Substitutions in a nanobody against mL49

The target was large ribosomal subunit protein mL49 from Cypriniformes, possibly a single domain of it.

Target sequence: MNYIVTPPSLPYMIRRSRMHNVPVYSDIKHGNQHSTLLRKVEGDIWALNKDVKEFLLGLLGKEPPTQVNEVTGTIRIKGQFDKELKDWLLKKGF

Starting nanobody, numbered sequentially along the chain: QVQLQESGGGLVQAGGSLRLSCAASGSIAGIRLLGWYRQAPGKQREFVAISHLGADYYAGSVKGRFTISRDNAKNTVYLQMNSLEPEDTAVYYCNVRENGRLYWGQGTQVTVSA

Co-folded model of the target and the binder:
Amino acid sequence: MNYIVTPPSLPYMIRRSRMHNVPVYSDIKHGNQHSTLLRKVEGDIWALNKDVKEFLLGLLGKEPPTQVNEVTGTIRIKGQFDKELKDWLLKKGF
Amino acid sequence: QVQLQESGGGLVQAGGSLRLSCAASGSIAGIRLLGWYRQAPGKQREFVAISHLGADYYAGSVKGRFTISRDNAKNTVYLQMNSLEPEDTAVYYCNVRENGRLYWGQGTQVTVSA
């Protein structure tokens, strides 16, 4: 049981990578098309997507586009937010 | 519609401190996203500090110097600004998000002299 490291009120969970890192990755296509990928999402991935967009609304003044893949447990966010989202996840206890 | 009123701005010398207050017309206890932004002359408005789902986040330029807080009993959001620098000179705005929209205060001027 790991109540100490997981926020008790959230309907989702993020598992650490095999290297024990928060699984948030940056991706660049065509030299300038940044995206941010959240992986290893368990539980209500749509709730996580909503919370992520709300957080980024606070940082940016607008919600960035996202794509949710329920099968793979991933969220792809347009833009480069890997540092901000790692910090956000760590502060939630993931 | 939530109404917000900032106060506490003014003129201060570099190295000084100010505490900004943002009084809300209604309860802020259920607000999931609130924050402070600033706009310097000739620049776009930029994020300074936000509180989201019980955690605080800061722009890199103010981290370690500024602290956001709230007092739900007083329906007030605060920004404690320490070690102020001339580059912190701006109009400071608070906001809250409710019903999918951001509501903004009128702004308070902070001027930091060398």

All structures and binding effects described here were computed, not observed in experiments.

1. The first mutant combined His52Tyr and Tyr57Thr in CDR2. His52 had packed against target Asp51, Glu54, Phe55 and Trp88, hydrogen bonding to Glu54 and Trp88, while Tyr57 had lain against Phe55, Trp88 and Lys91. Versus the baseline, the best design so far, this mutant was predicted to be a much weaker binder. Tyr52 kept the histidine's neighbours, but Thr57 only grazed the target. Losing the ring at 57 may have been costly, though the pair did not separate the two effects.

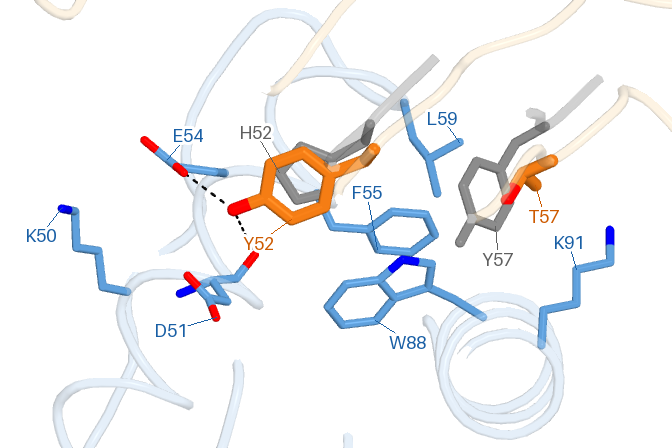
His52Tyr and Tyr57Thr near target Glu54, Phe55, Trp88 and Lys91, with old side chains gray, new ones orange and target residues blue. Only one of the repeated predictions is pictured each time, with dashes for its possible hydrogen bonds; the text goes by what most predictions agree on, which may be fewer bonds.

2. Leu33Asn changed a CDR1 leucine that had rested on target Glu54, Leu57 and Gly58. Following this substitution, the nanobody was expected to bind far less tightly. The mutant could not be placed reliably on the target. Glycine leaves an open patch on a helix, and a polar amide probably covered it less well than leucine.

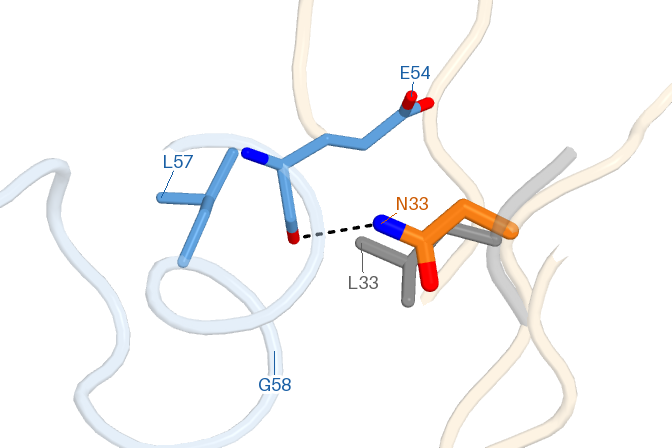
Leu33Asn beside target Glu54, Leu57 and Gly58.

3. His52Lys was paired with Arg97Val. His52 had hydrogen bonded to target Glu54 and Trp88, and Arg97 in CDR3 had touched Leu57 and formed salt bridges with Glu54 and Glu63. From the modelling, the pair likely diminished binding greatly. No dependable binding arrangement emerged. Lysine lacks a flat ring and valine cannot hydrogen bond through its side chain, so either could have contributed.

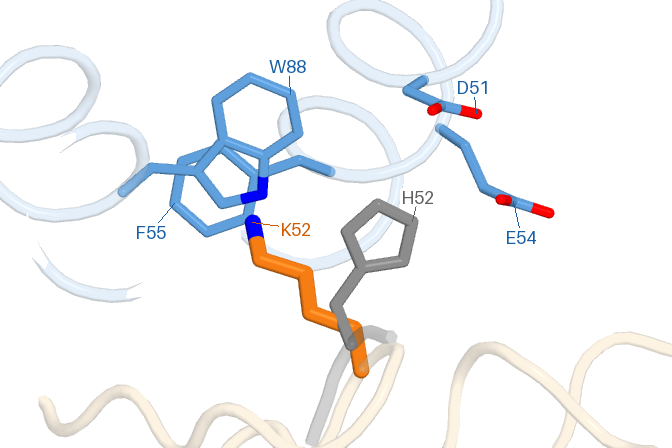
His52Lys, overlaid on the earlier pose, with target Asp51, Glu54, Phe55 and Trp88.

4. Arg97Asn alone replaced the arginine that had bridged target Glu54 and Glu63. Its predicted effect on binding, judged against the baseline, was an improvement. Asn97 hydrogen bonded to Glu54 and still touched Leu57, while framework Tyr37 gained hydrogen bonds to the backbone of target Leu59 and Gly61. The shorter side chain may have let the framework settle better, outweighing the lost salt bridges. This mutant became the baseline.

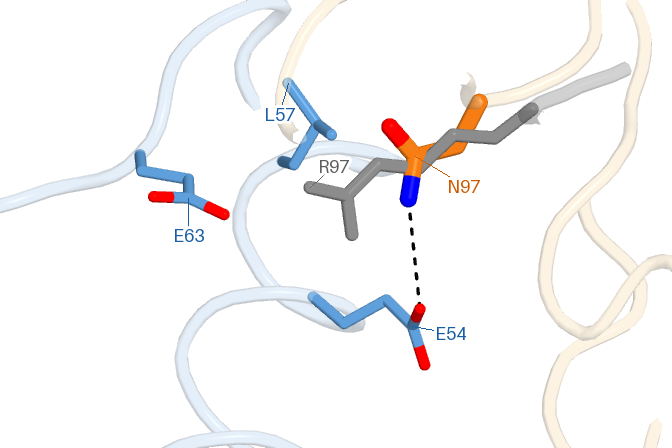
Arg97Asn with target Glu54, Leu57 and Glu63.

5. Gly100Val added a side chain where CDR3 had only brushed target Leu57 and Glu63. Under this substitution, the modelled interface became much weaker. With no trustworthy pose, contacts could not explain the loss. A branch so close to the backbone may have strained the loop, while offering nothing to the nearby glutamate.

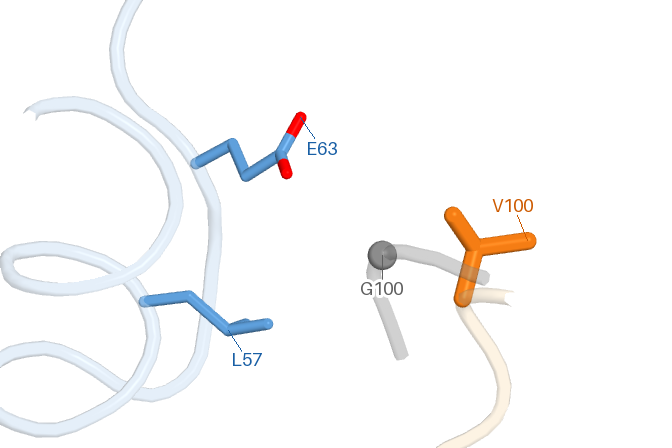
Gly100Val, overlaid on the earlier pose, near target Leu57 and Glu63.

6. His52Tyr was tried alone, replacing the histidine that had packed on target Glu54, Phe55 and Trp88. Versus the baseline, this mutant was probably the weaker binder. Tyr52 kept that packing and hydrogen bonded to Glu54 and the Asp51 backbone, but lost the bond to Trp88. Histidine's compact ring seemed better suited to engaging Glu54 and Trp88 together.

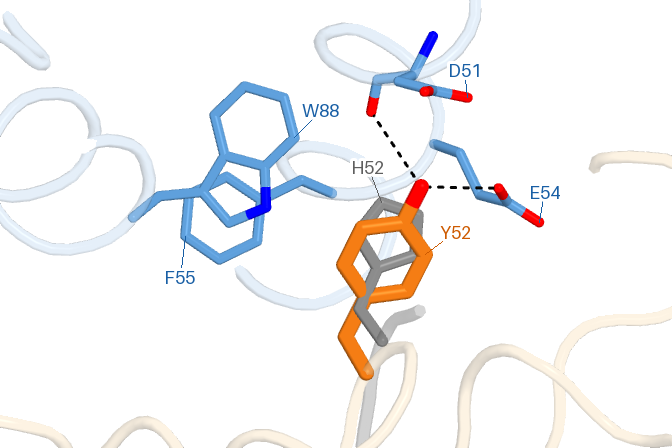
His52Tyr among target Asp51, Glu54, Phe55 and Trp88.

7. Ile31Tyr and Gly100Arg came together. Ile31 in CDR1 had made no lasting target contact, and Gly100 had barely reached target Leu57 and Glu63. With both in place, the nanobody was expected to bind more tightly. Arg100 packed against Glu63 and formed a salt bridge with it, restoring a partner lost with Arg97, while Tyr31 also lacked steady contact. The bridge was the likelier explanation, although neither substitution was tested alone. Both were carried into the new baseline.

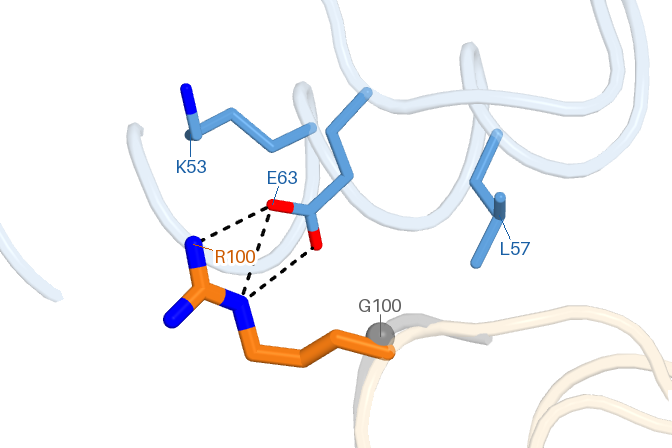
Gly100Arg near target Lys53, Leu57 and Glu63.

8. Leu34Val shortened a CDR1 residue with no steady target contact. According to the modelling, it likely diminished binding. Val34 made no steady contact either, but binder Leu33 and Asn97 both lost their hold on target Glu54, and Arg100 came near the like-charged target Lys53. Leu34 may have supported the binding loops from behind.

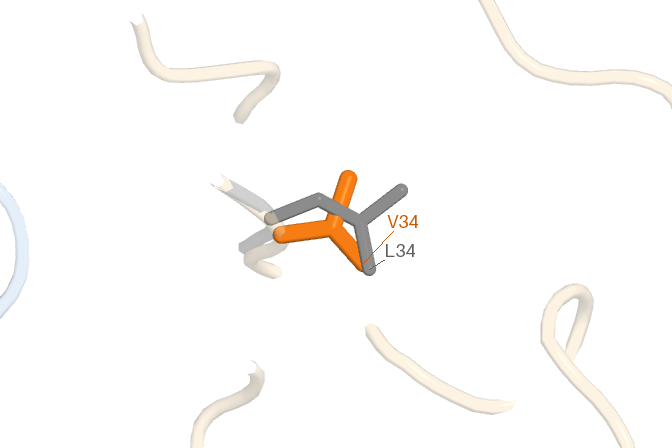
Leu34Val, with no target residue close enough to be drawn.

9. Leu53Arg and Tyr57Trp altered CDR2, where Leu53 had touched target Asp51 and Tyr57 had covered Phe55, Trp88 and Lys91. The predicted effect was a large reduction in binding. Trp57 kept the packing and hydrogen bonded to target Asp87, while Arg53 formed a salt bridge with Asp51 but approached Lys92. Binder Arg32, Leu33 and Asn97 each lost a contact with Glu54, and Arg100 neared target Lys53. Charge repulsion and the loosened grip on Glu54 plausibly outweighed the new bonds.

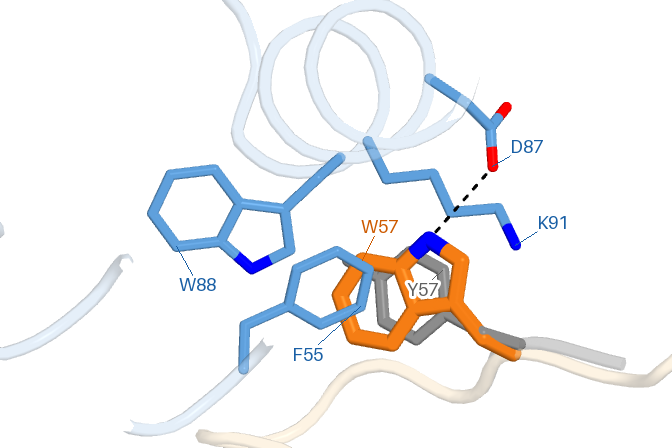
Tyr57Trp with target Phe55, Asp87, Trp88 and Lys91.

10. His52Arg and Tyr57Gln replaced the two CDR2 rings that had shared target Phe55 and Trp88. Under these substitutions, the computed interface became far weaker. The mutant found no convincing position on the target. Flexible polar side chains were probably poor partners for this aromatic patch.

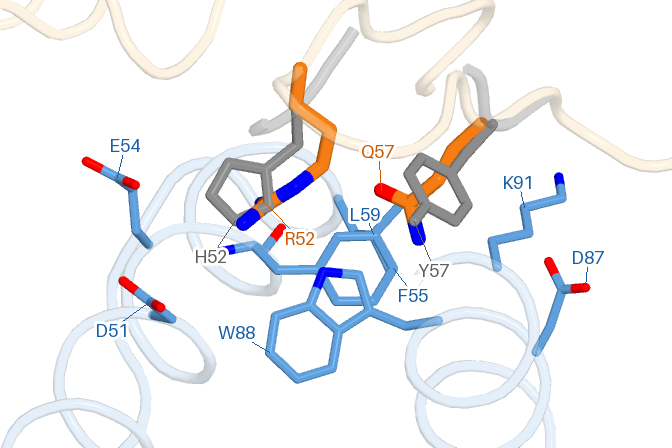
His52Arg and Tyr57Gln, overlaid on the earlier pose, near target Glu54, Phe55, Trp88 and Lys91.

11. Tyr57Ser accompanied Arg100His. Tyr57 had packed on target Phe55, Trp88 and Lys91, and Arg100 had paired with Glu63. Against the baseline, this was probably a much weaker binder. The nanobody shifted, leaving Ser57 without steady contact and His100 only skimming target Asp87 and Lys91. Binder Leu33 and Asn97 lost contacts with Glu54. Removing anchors on both sides of the site may have let it slip.

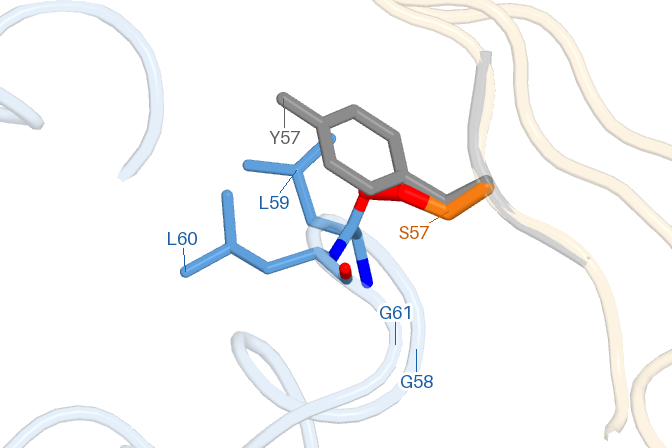
Tyr57Ser, with the old binder overlaid on the new pose, near target Gly58, Leu59, Leu60 and Gly61.

12. Arg32Thr and Leu33Phe changed neighbours in CDR1. Arg32 had formed salt bridges with target Asp51 and Glu54, and Leu33 had touched Glu54, Leu57 and Gly58. After these substitutions, binding was expected to be far looser. Thr32 offered just a hydrogen bond to Glu54, and Phe33 missed Leu57. CDR2 gained contacts with target Trp88 and Lys92, but binder Tyr37 lost its bonds to the Leu59 and Leu60 backbone, and Asn97 left Leu57. Lost charge pairing and a tilt caused by the bulkier ring were both plausible causes.

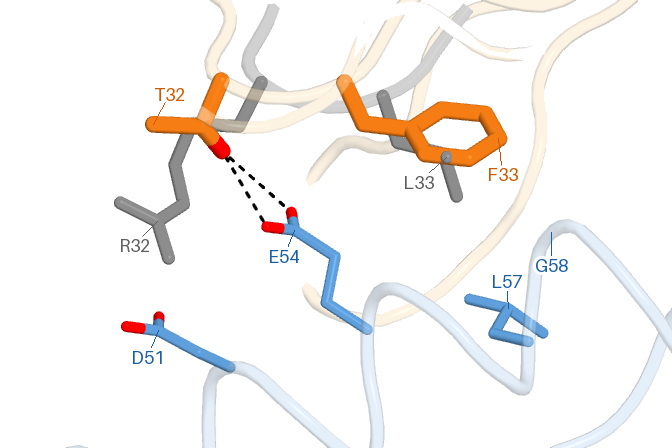
Leu33Phe and Arg32Thr with target Asp51, Glu54, Leu57 and Gly58.

13. Arg32Tyr and His52Phe replaced two polar partners of target Glu54, which had also bonded to Asp51 and Trp88, respectively. From the modelling, the pair likely weakened binding severely. Tyr32 scarcely reached Glu54, and Phe52 packed on Asp51, Glu54, Phe55 and Trp88 without hydrogen bonding. Packing alone apparently could not replace the polar bonds around these acidic residues.

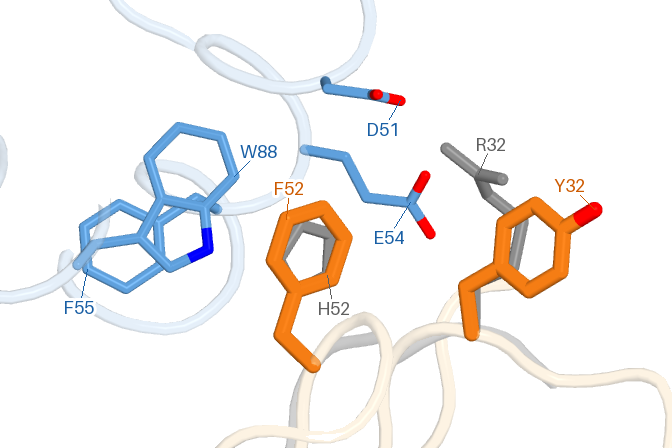
His52Phe and Arg32Tyr near target Asp51, Glu54, Phe55 and Trp88.

14. Leu33Phe was combined with Ile50Val. Leu33 had lain on target Glu54, Leu57 and Gly58, and Ile50 in CDR2 on Phe55, Gly58 and Leu59. The computed effect on binding was a large reduction. Phe33 now touched Phe55 and Gly58, and Val50 only Phe55. Despite some new packing elsewhere, binder Tyr37 lost its hydrogen bonds to the backbone of target Leu59, Leu60 and Gly61. Both Phe33 mutants thus disturbed Tyr37, suggesting that the ring changed how the nanobody sat.

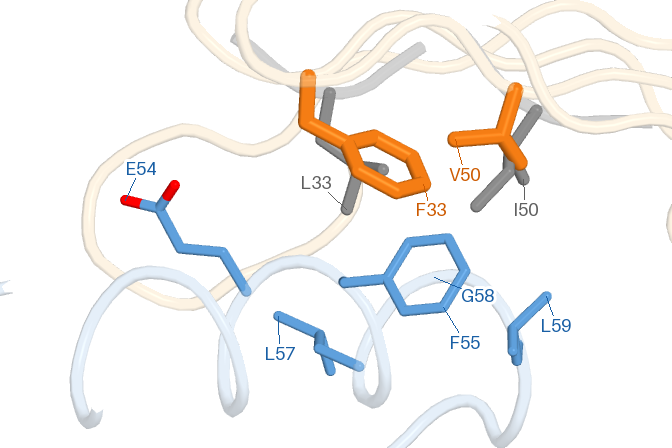
Leu33Phe and Ile50Val along target Glu54, Phe55, Leu57, Gly58 and Leu59.

15. Leu33Tyr and Leu102Ser replaced leucines in CDR1 and CDR3 that had both touched target Leu57. Under this pair, the predicted interface became much weaker. No reliable complex was obtained. Tyrosine may have crowded position 33 while serine withdrew hydrophobic cover from Leu57, but their shares were unknown.

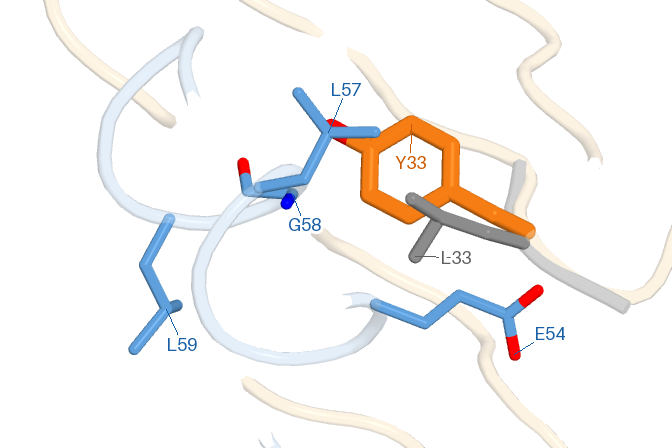
Leu33Tyr, overlaid on the earlier pose, with target Glu54, Leu57, Gly58 and Leu59.

16. Leu34Val was paired with Arg100Tyr. Leu34 had lacked steady target contact, while Arg100 had formed the salt bridge with target Glu63. Versus the baseline, this mutant was probably the weaker binder. Tyr100 packed on target Lys53, Glu54 and Glu63 with no salt bridge. Binder Leu33 lost Glu54 and Leu57, and Asn97 lost its bond to Glu54. Leu34Val alone had also lowered predicted binding, so the loss could not be pinned on the tyrosine.

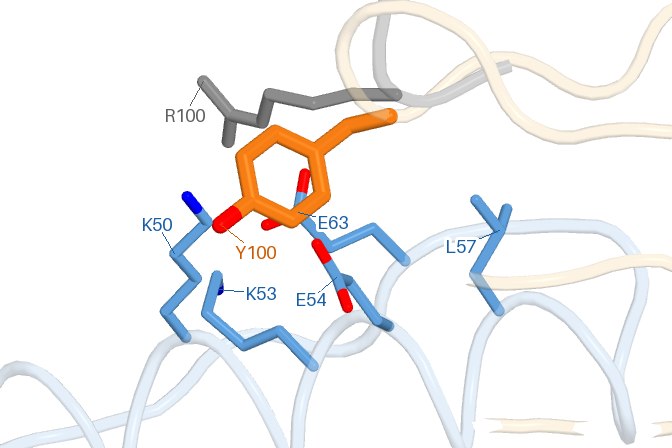
Arg100Tyr near target Lys53, Glu54, Leu57 and Glu63.

The best design was mutant 7, carrying Ile31Tyr, Arg97Asn and Gly100Arg. It was predicted to bind far better than the starting nanobody, although its modelled interface was only moderately certain.

Final sequence: QVQLQESGGGLVQAGGSLRLSCAASGSIAGYRLLGWYRQAPGKQREFVAISHLGADYYAGSVKGRFTISRDNAKNTVYLQMNSLEPEDTAVYYCNVNENRRLYWGQGTQVTVSA

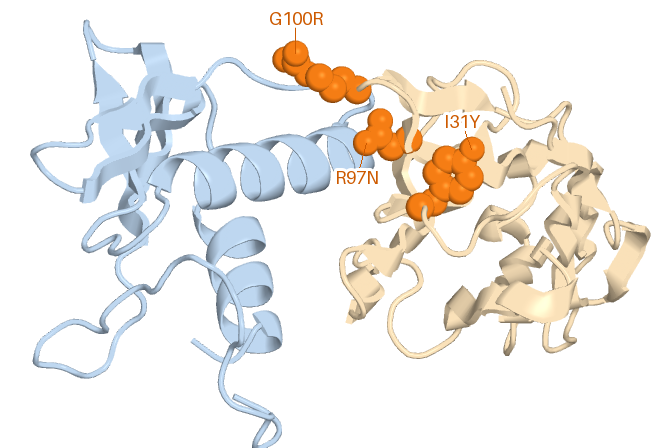
The final complex, with the target pale blue, the binder pale orange and side chains that differ from the start shown as orange spheres.

The predictions favored a binder that surrounded target Glu54 with polar partners: Arg32, which also paired with Asp51, His52, which also bonded to Trp88, and a short amide at 97. They favored aliphatic side chains at 33, 50 and 102 over the target surface from Phe55 to Leu59, Tyr57 against the target's Phe55, Trp88 and Lys91, and Arg100 beside Glu63. The best design also had framework Tyr37 bonded to the target backbone from Gly58 to Gly61. Support for positions 32, 50, 57 and 102, and for arginine at 100, came only from paired substitutions.

The predictions disfavored replacing His52, asparagine or an aromatic ring at 33, and valine at 34 or 100. They also hinted against positive charges near target Lys53 and Lys92. New contacts generally did not pay when they came at the expense of the grip on Glu54 or the Tyr37 hydrogen bonds.